Charge and side-chain choice in an antibody Fv against a fungal TUDOR domain protein

A loop glutamate, with an aspartate as its neighbour, marks the site considered here on the hypervirulence associated TUDOR domain-containing protein from Basidiomycota. Mutants of an antibody Fv are each compared with the best design so far, the incumbent. All structures are predicted, and every binding outcome is computed from them rather than measured.

Target: MPTDPQDLQKGDEVSWKWGAGHPKGEVKDVVEDKATITTKRGSEVTRDGSEEDPAVIVKTQNGSDGIKYAHELDGVNPSK

Starting Fv: VH: QVQLQESGPGLVKPSQTLSLTCSFSGFSLNTSNRAVGWIRQPSGKGLEWLAYIHWNDNKNYNPSLKSRLTISKDTSKNQVSLKITSVTAADTAVYFCARVRNNIFRYWGQGTLVTVSS VL: DIQMTQSTSSLSASVGDRVTITCRASQRIGDYVAWYQQKPGKAVKLLIYYADLMHSGVPSRFSGSGSGTDYTLTISSLQQEDFATYFCQQSKTFTPTFGQGTKLEIK

The two are predicted to dock like this:
């Protein structure tokens, strides 16, 4: 989990737990309220972010969009 | 829920200073990476950005207007103020404030009309 | 300064139509484009940002695309409430600039 979720920036590399792995993605945006993405299959995924635990829109390594709460992230590699 | 409301004088005479206040709720400028900005729109025309003020008190001004603009904040009152000196008829517009992150105007007030007329 | 140009100032369409509004940047700006909707007497609403991300609460009939210097906002099936003025904006620099607006009118 990042020290301050509001310090996440577009371009940061993040990771999260999925199954036995830790997939990675690049932050596209940090949203303090409801955020919705459309998956490659056309499904909508929504997260209701908050100031303390924002929704983080990511681009996964396979090029699709994902969305996670900041608390679900377990690694941050800042782009700068 | 995020709300912003502009207030201003309505009518200002040429050469005077125009003072505007943005009162907001549903967020605080204490949180990093947040800003409030001002945008104006003359009647029947496009949108022109004026200034940002950031959570850490950093400021950005439209370069073409910078010598006439002063932006400030009172975070305890959830207010941001903009002053425009030496106004002319060209400053007649609807003035909006907005919550900003990453140079994107995410939530806007409804705007307040200011007319500069003698 | 980065200039944003909306070459069409007014566009007429009917409910149910697919509508595309275009915007051109004076230099390459990547995905740093936002789109806004303005109705008289109402607060301006953010629709799309980073070229193709939907803002909270925006109906799925709105979409954005583009890269480099050429960008579009698409309304897939126009609704009565979509008649408004639409602005693009570059968000790449700390001196944001807007297009002139495209007014979408009922036909």
């Amino acid at each position: 989990m990042p020290t301050d979720p509001q310090d996440l920036q577009k371009g940061d590399e993040v990771s999260w737990k999925w199954g036995a792995g830790h997939p990675k993605g690049e932050v596209k945006d940090v949203v303090e309220d409801k955020a919705t993405i459309t998956t490659k299959r056309g499904s909508e995924v929504t997260r209701d972010g908050s100031e303390e635990d924002p929704a983080v829109i990511v681009k996964t390594q396979n090029g699709s969009d994902g969305i996670k709460y900041a608390h679900e992230l377990d690694g941050v590699n800042p782009s700068k | 829920q995020v709300q912003l409301q502009e207030s201003g004088p309505g009518l200002v005479k040429p050469s005077q200073t125009l003072s505007l206040t943005c009162s907001f709720s549903g967020f605080s400028l204490n949180t990093s990476n947040r800003a409030v900005g001002w945008i104006r729109q003359p009647s029947g025309k496009g949108l022109e950005w004026l200034a940002y003020i950031h959570w850490n008190d950093n400021k950005n001004y439209n370069p073409s207007l910078k010598s006439r603009l002063t932006i400030s904040k009172d975070t305890s009152k959830n207010q941001v103020s903009l002053k425009i000196t030496s106004v002319t008829a060209a400053d007649t517009a609807v003035y909006f404030c907005a919550r900003v992150r990453n140079n994107i105007f995410r939530y806007w007030g409804q705007g307040t009309l200011v007319t500069v007329s003698s | 300064d980065i200039q944003m140009t909306q070459s069409t100032s007014s566009l007429s369409a009917s409910v149910g139509d697919r509508v595309t509004i275009t915007c051109r940047a004076s230099q390459r700006i990547g995905d740093y484009v936002a789109w806004y909707q303005q109705k008289p007497g109402k607060a301006v609403k953010l629709l799309i940002y980073y070229a193709d991300l939907m803002h909270s609460g925006v109906p799925s009939r709105f979409s954005g695309s583009g890269s480099g210097t050429d960008y579009t906002l698409t309304i897939s099936s126009l609704q009565q409430e979509d008649f408004a003025t639409y602005f693009c904006q570059q968000s790449k620099t700390f001196t944001p600039t807007f297009g002139q607006g495209t007014k979408l009118e009922i036909k």

Binder residues carry the prefix HC or LC for heavy or light chain, and unprefixed residues are the target's. Numbering runs sequentially along each chain.

The first mutant, HC R34G, removes a CDR-H1 arginine that forms salt bridges with the loop glutamate, Glu32, and with Glu51. Predicted affinity falls. No reliable pose emerges, but glycine's inability to link the two carboxylates is a likely cause.

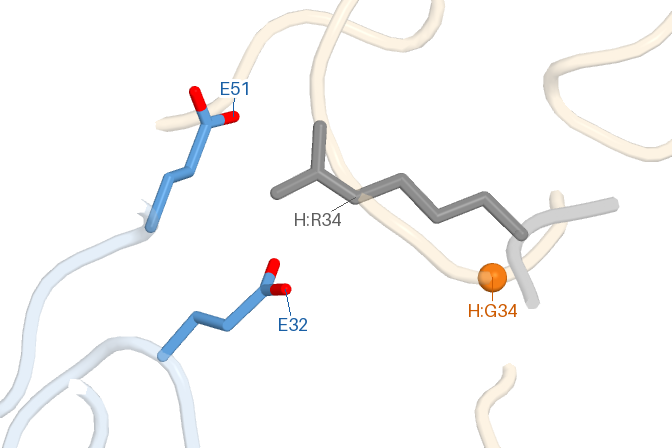
HC R34G beside Glu32 and Glu51, with the old side chain gray, the new residue orange and target residues blue. These views use one predicted model apiece and draw its polar contacts as dashes; some don't hold up in repeat predictions, and the text doesn't count them.

HC R101M replaces a CDR-H3 arginine that hydrogen bonds to Gln6, rests against Val30 and pairs with Glu32. Predicted affinity falls here too, and the binding mode is uncertain. Methionine is also long and flexible, which suggests that arginine's polar tip is what counts.

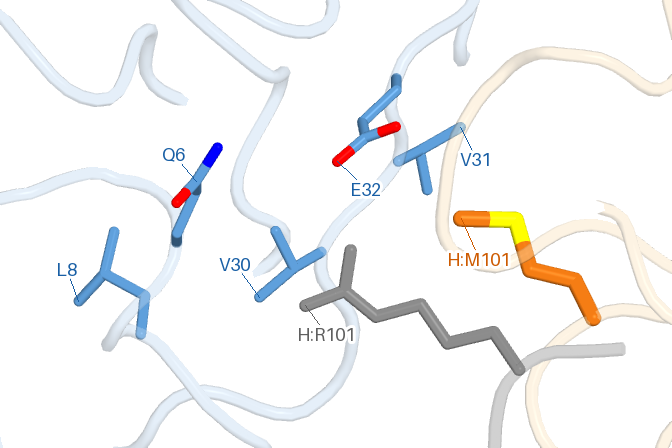
HC R101M with Gln6, Leu8, Val30, Val31 and Glu32.

HC R101T exchanges the same arginine for threonine. Again predicted affinity falls, with no dependable pose. A short polar side chain probably cannot reach the same partners.

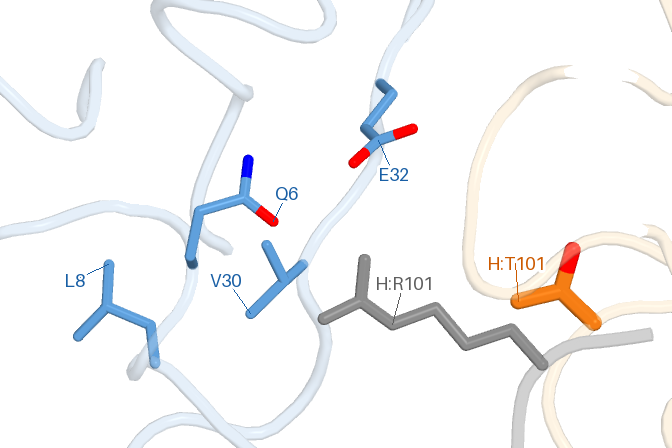
HC R101T with Gln6, Leu8, Val30 and Glu32.

HC S32D alters a CDR-H1 serine that only grazes Asp4, Gln6 and Asp7. The result is a fall in predicted affinity. The geometry is unresolved, though repulsion from the two target aspartates is plausible.

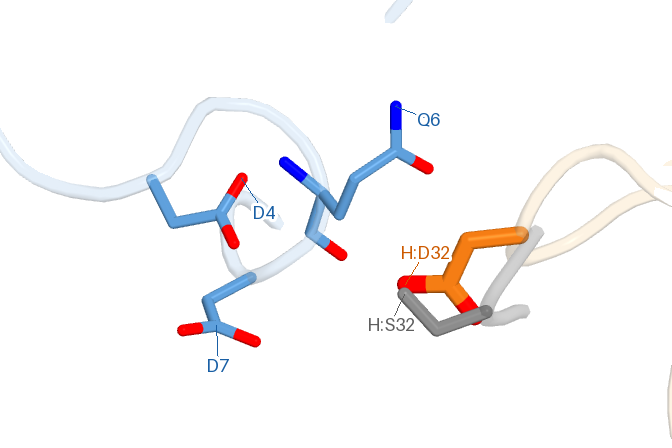
HC S32D near Asp4, Gln6 and Asp7.

In CDR-L2, LC L53D replaces a leucine lying against Lys28. Predicted affinity falls, and the complex cannot be placed with confidence. Although aspartate could pair with lysine, this position may prefer nonpolar contact with its hydrocarbon stem.

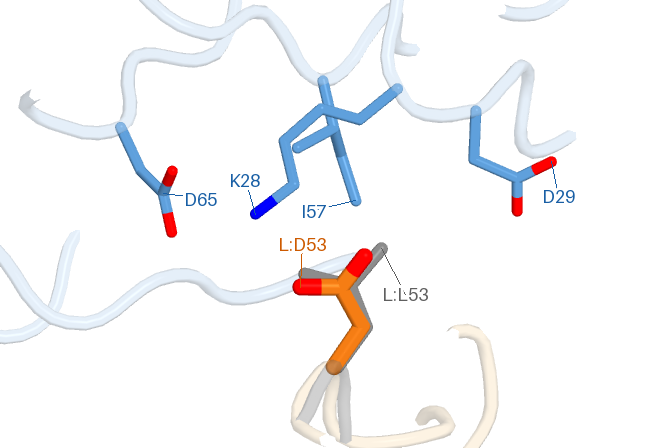
LC L53D laid onto the earlier design's pose, with Lys28, Asp29, Ile57 and Asp65.

HC T31R changes a CDR-H1 threonine that touches Gln6 and hydrogen bonds to Glu51. Predicted affinity rises sharply, and this mutant becomes the incumbent. The arginine forms salt bridges with Asp4, Glu51 and Glu52, lies against Glu51 and bonds to its backbone, while HC Arg101 trades its Glu32 bridge for a bond to the Leu8 backbone. Both added positive charge and greater bulk may help on this acidic surface.

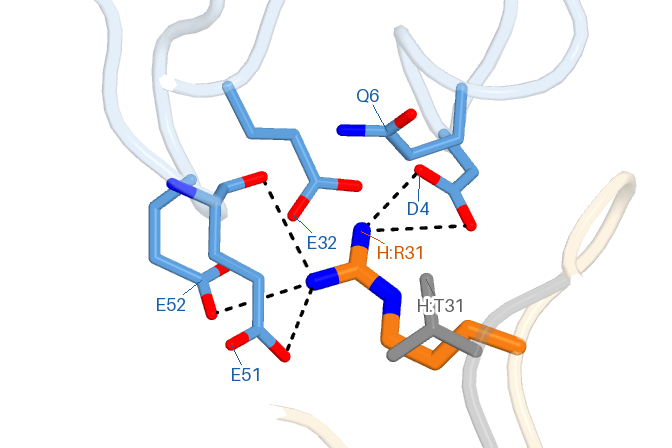
HC T31R among Asp4, Gln6, Glu32, Glu51 and Glu52.

LC Y49M + LC S56E replaces a framework tyrosine hydrogen bonded to Asp29 and a CDR-L2 serine that contacts Asp33 and the Lys34 backbone. A large fall in predicted affinity follows, without a trustworthy pose. Either the missing tyrosine hydroxyl or a carboxylate beside Asp33 could be responsible.

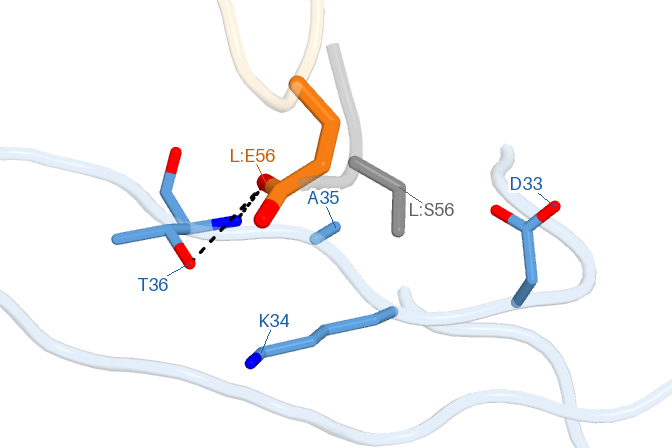
LC S56E with Asp33, Lys34, Ala35 and Thr36.

HC R31K + HC N102I alters the arginine bridging Asp4, Glu51 and Glu52, along with a CDR-H3 asparagine that brushes Gln9 and Asp29. Predicted affinity falls steeply, and the new contacts are uncertain. Lysine keeps the charge with fewer hydrogen-bond donors, and isoleucine brings nonpolar bulk to a polar spot, but their effects cannot be separated.

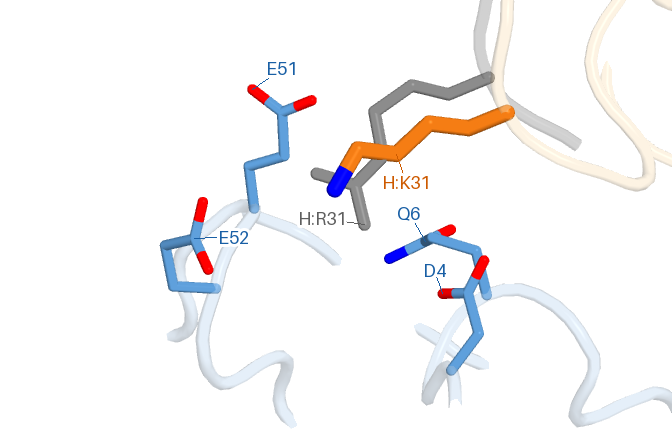
HC R31K with Asp4, Gln6, Glu51 and Glu52.

HC S32K replaces the serine that, in the incumbent, hydrogen bonds to Asp7. Predicted affinity rises, and the change is carried forward. Lysine pairs with Asp4 and Asp7 and leans on Gln6, although HC Arg31 releases Asp4 and HC Arg101 loses its bonds to the target backbone. Given the opposite result with aspartate, charge complementarity is the likely explanation.

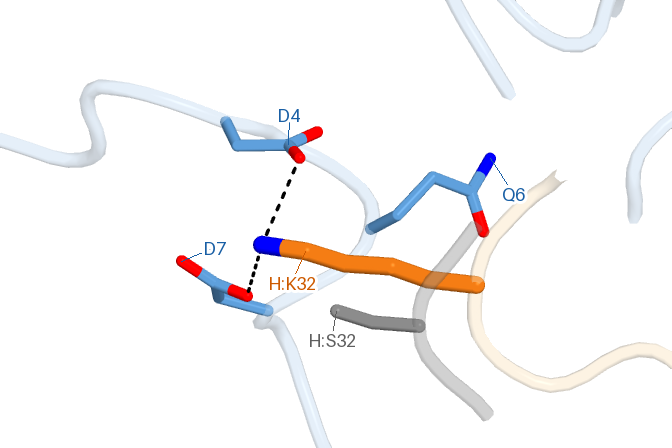
HC S32K near Asp4, Gln6 and Asp7.

HC Y107N shortens a CDR-H3 residue that hydrogen bonds to Asp33. Predicted affinity falls by a wide margin. Asparagine makes no lasting contact, presumably for lack of reach, and the loss spreads: HC Lys32 lets go of Asp4, and HC Arg101 of Gln6.

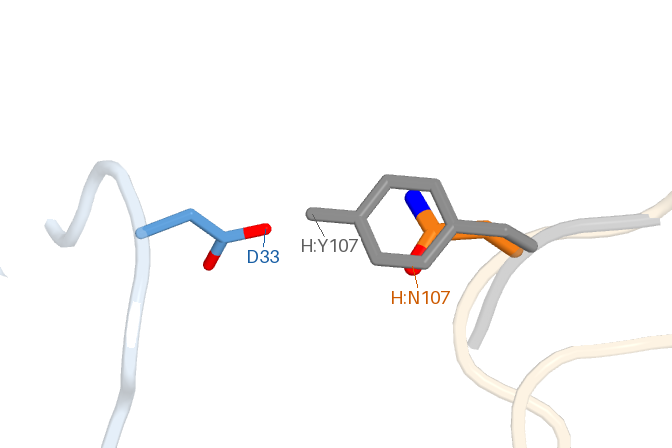
HC Y107N beside Asp33.

HC R31I removes the arginine that now rests on Glu51 and pairs with it. Predicted affinity is essentially unchanged, so the incumbent stands. Isoleucine still lies against Glu51, and HC Arg99 gains a salt bridge to Asp33. With HC Lys32 present, packing appears sufficient here.

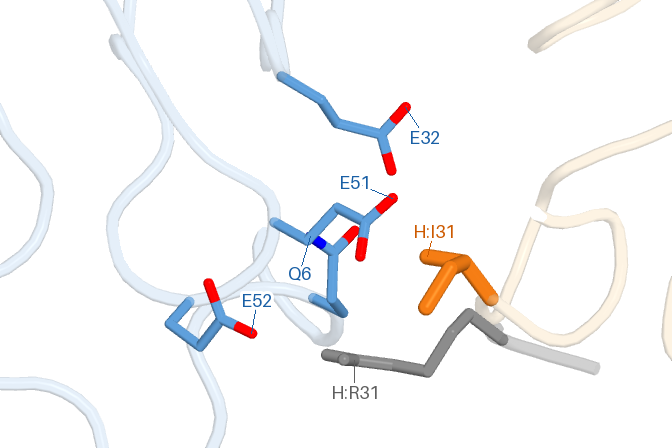
HC R31I with Gln6, Glu32, Glu51 and Glu52.

HC R101T recurs on this newer background, where the arginine contacts Gln6, Val30 and Glu32. As before, predicted affinity falls. Threonine holds no stable contact, and although HC Arg31 gains interactions, HC Lys32, HC Asn33 and HC Arg99 lose some. The arginine may therefore also steady its neighbours.

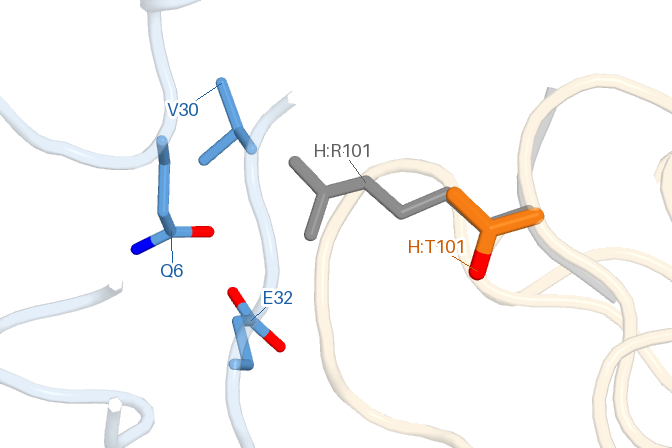
HC R101T with Gln6, Val30 and Glu32.

HC N102D + LC F94N changes an asparagine at the edge of Asp29 and a CDR-L3 phenylalanine with no persistent target contact. Predicted affinity rises, and both changes enter the incumbent. The local contacts do not explain this, since HC Asp102 sits near the like-charged Asp29 and LC Asn94 remains unengaged. The effect may be indirect: HC Arg31 gains contacts with Gln6, Glu32 and the Glu51 backbone, though HC Lys32 and HC Arg101 lose others. Neither change can be credited alone.

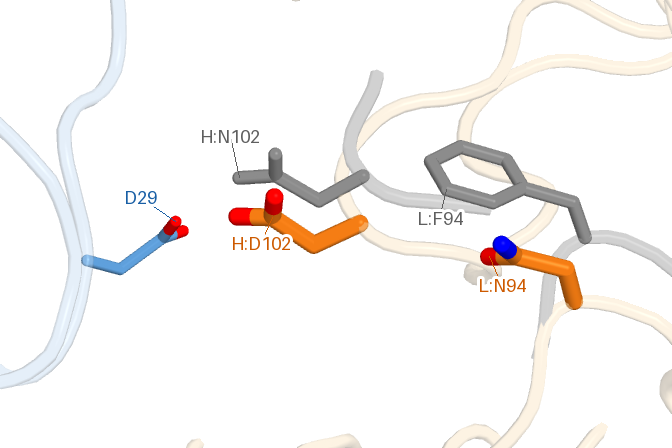
HC N102D + LC F94N, shown with Asp29.

HC R34S + HC Y107L replaces the arginine linking Glu32 and Glu51 and the tyrosine bonded to Asp33. Predicted affinity falls heavily. Neither new side chain keeps hold of the target, and the earlier single changes at these positions suggest that both losses contribute.

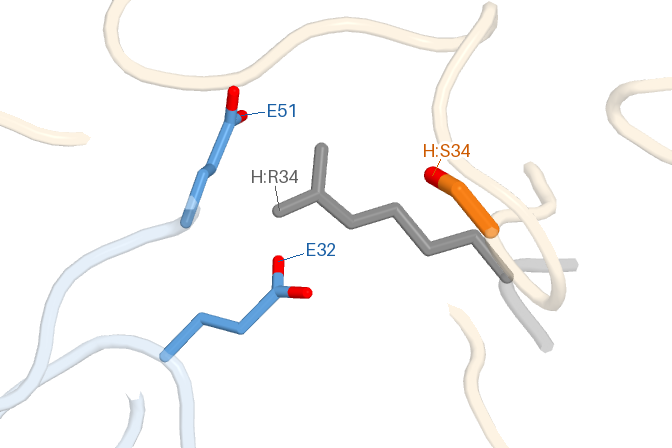
HC R34S beside Glu32 and Glu51.

LC Y50L exchanges a CDR-L2 tyrosine lying across Lys10, Lys28 and Asp29. Predicted affinity stays about level, and the tyrosine is retained. Leucine keeps only the Lys10 contact, so the ring's wider coverage seems dispensable.

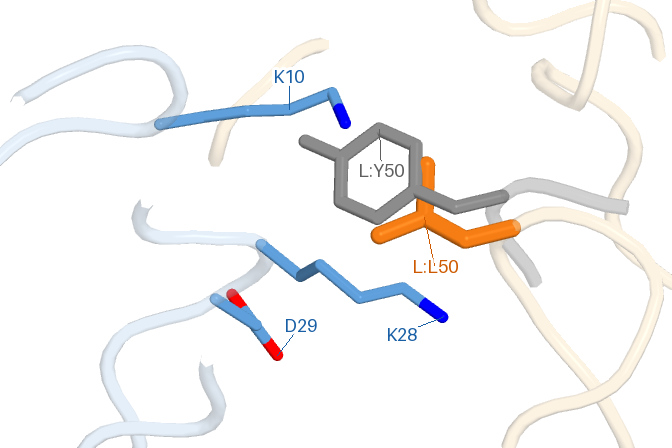
LC Y50L with Lys10, Lys28 and Asp29.

LC D52E lengthens a CDR-L2 aspartate that pairs with Lys28. There is no appreciable shift in predicted affinity, and the change is not kept. Glutamate leaves Lys28 and merely skims Lys59, while HC Arg34 settles against Glu51. The lost bridge is probably minor or compensated.

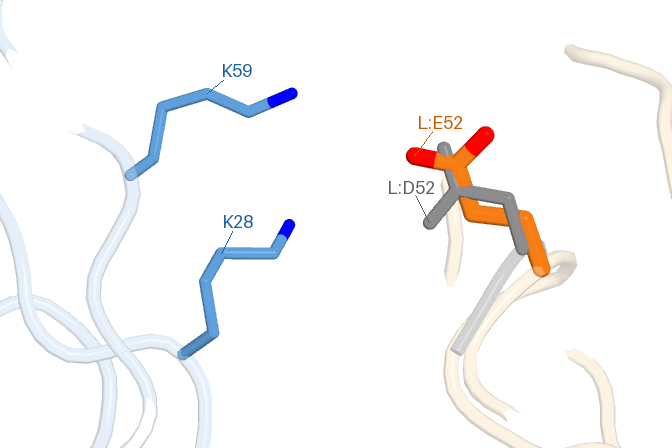
LC D52E with Lys28 and Lys59.

The best design overall is HC T31R + HC S32K + HC N102D + LC F94N, with a confidently modelled interface and a predicted affinity far above that of the start.

Final Fv: VH: QVQLQESGPGLVKPSQTLSLTCSFSGFSLNRKNRAVGWIRQPSGKGLEWLAYIHWNDNKNYNPSLKSRLTISKDTSKNQVSLKITSVTAADTAVYFCARVRDNIFRYWGQGTLVTVSS VL: DIQMTQSTSSLSASVGDRVTITCRASQRIGDYVAWYQQKPGKAVKLLIYYADLMHSGVPSRFSGSGSGTDYTLTISSLQQEDFATYFCQQSKTNTPTFGQGTKLEIK

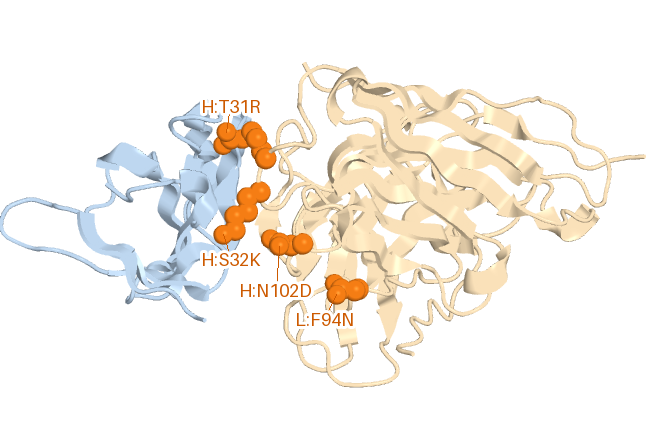
The final complex, with the target pale blue, the binder pale orange and side chains that differ from the start as orange spheres.

The predictions favor a heavy chain that meets the target's acidic surface with long, mostly basic side chains: HC Arg34 at Glu32 and Glu51, HC Lys32 at Asp7, HC Arg101 near Gln6 and Leu8, and HC Tyr107 reaching Asp33. HC position 31 does better with arginine than threonine, though isoleucine serves about as well beside HC Lys32. HC Asp102 and LC Asn94 are favored as a pair, for unclear reasons. On the light chain, the models support keeping LC Leu53 against Lys28, and LC Tyr49 together with LC Ser56, while LC positions 50 and 52 tolerate leucine and glutamate respectively. They disfavor aspartate at HC position 32 or LC position 53, and shorter or nonpolar replacements for HC Arg34, HC Arg101 and HC Tyr107.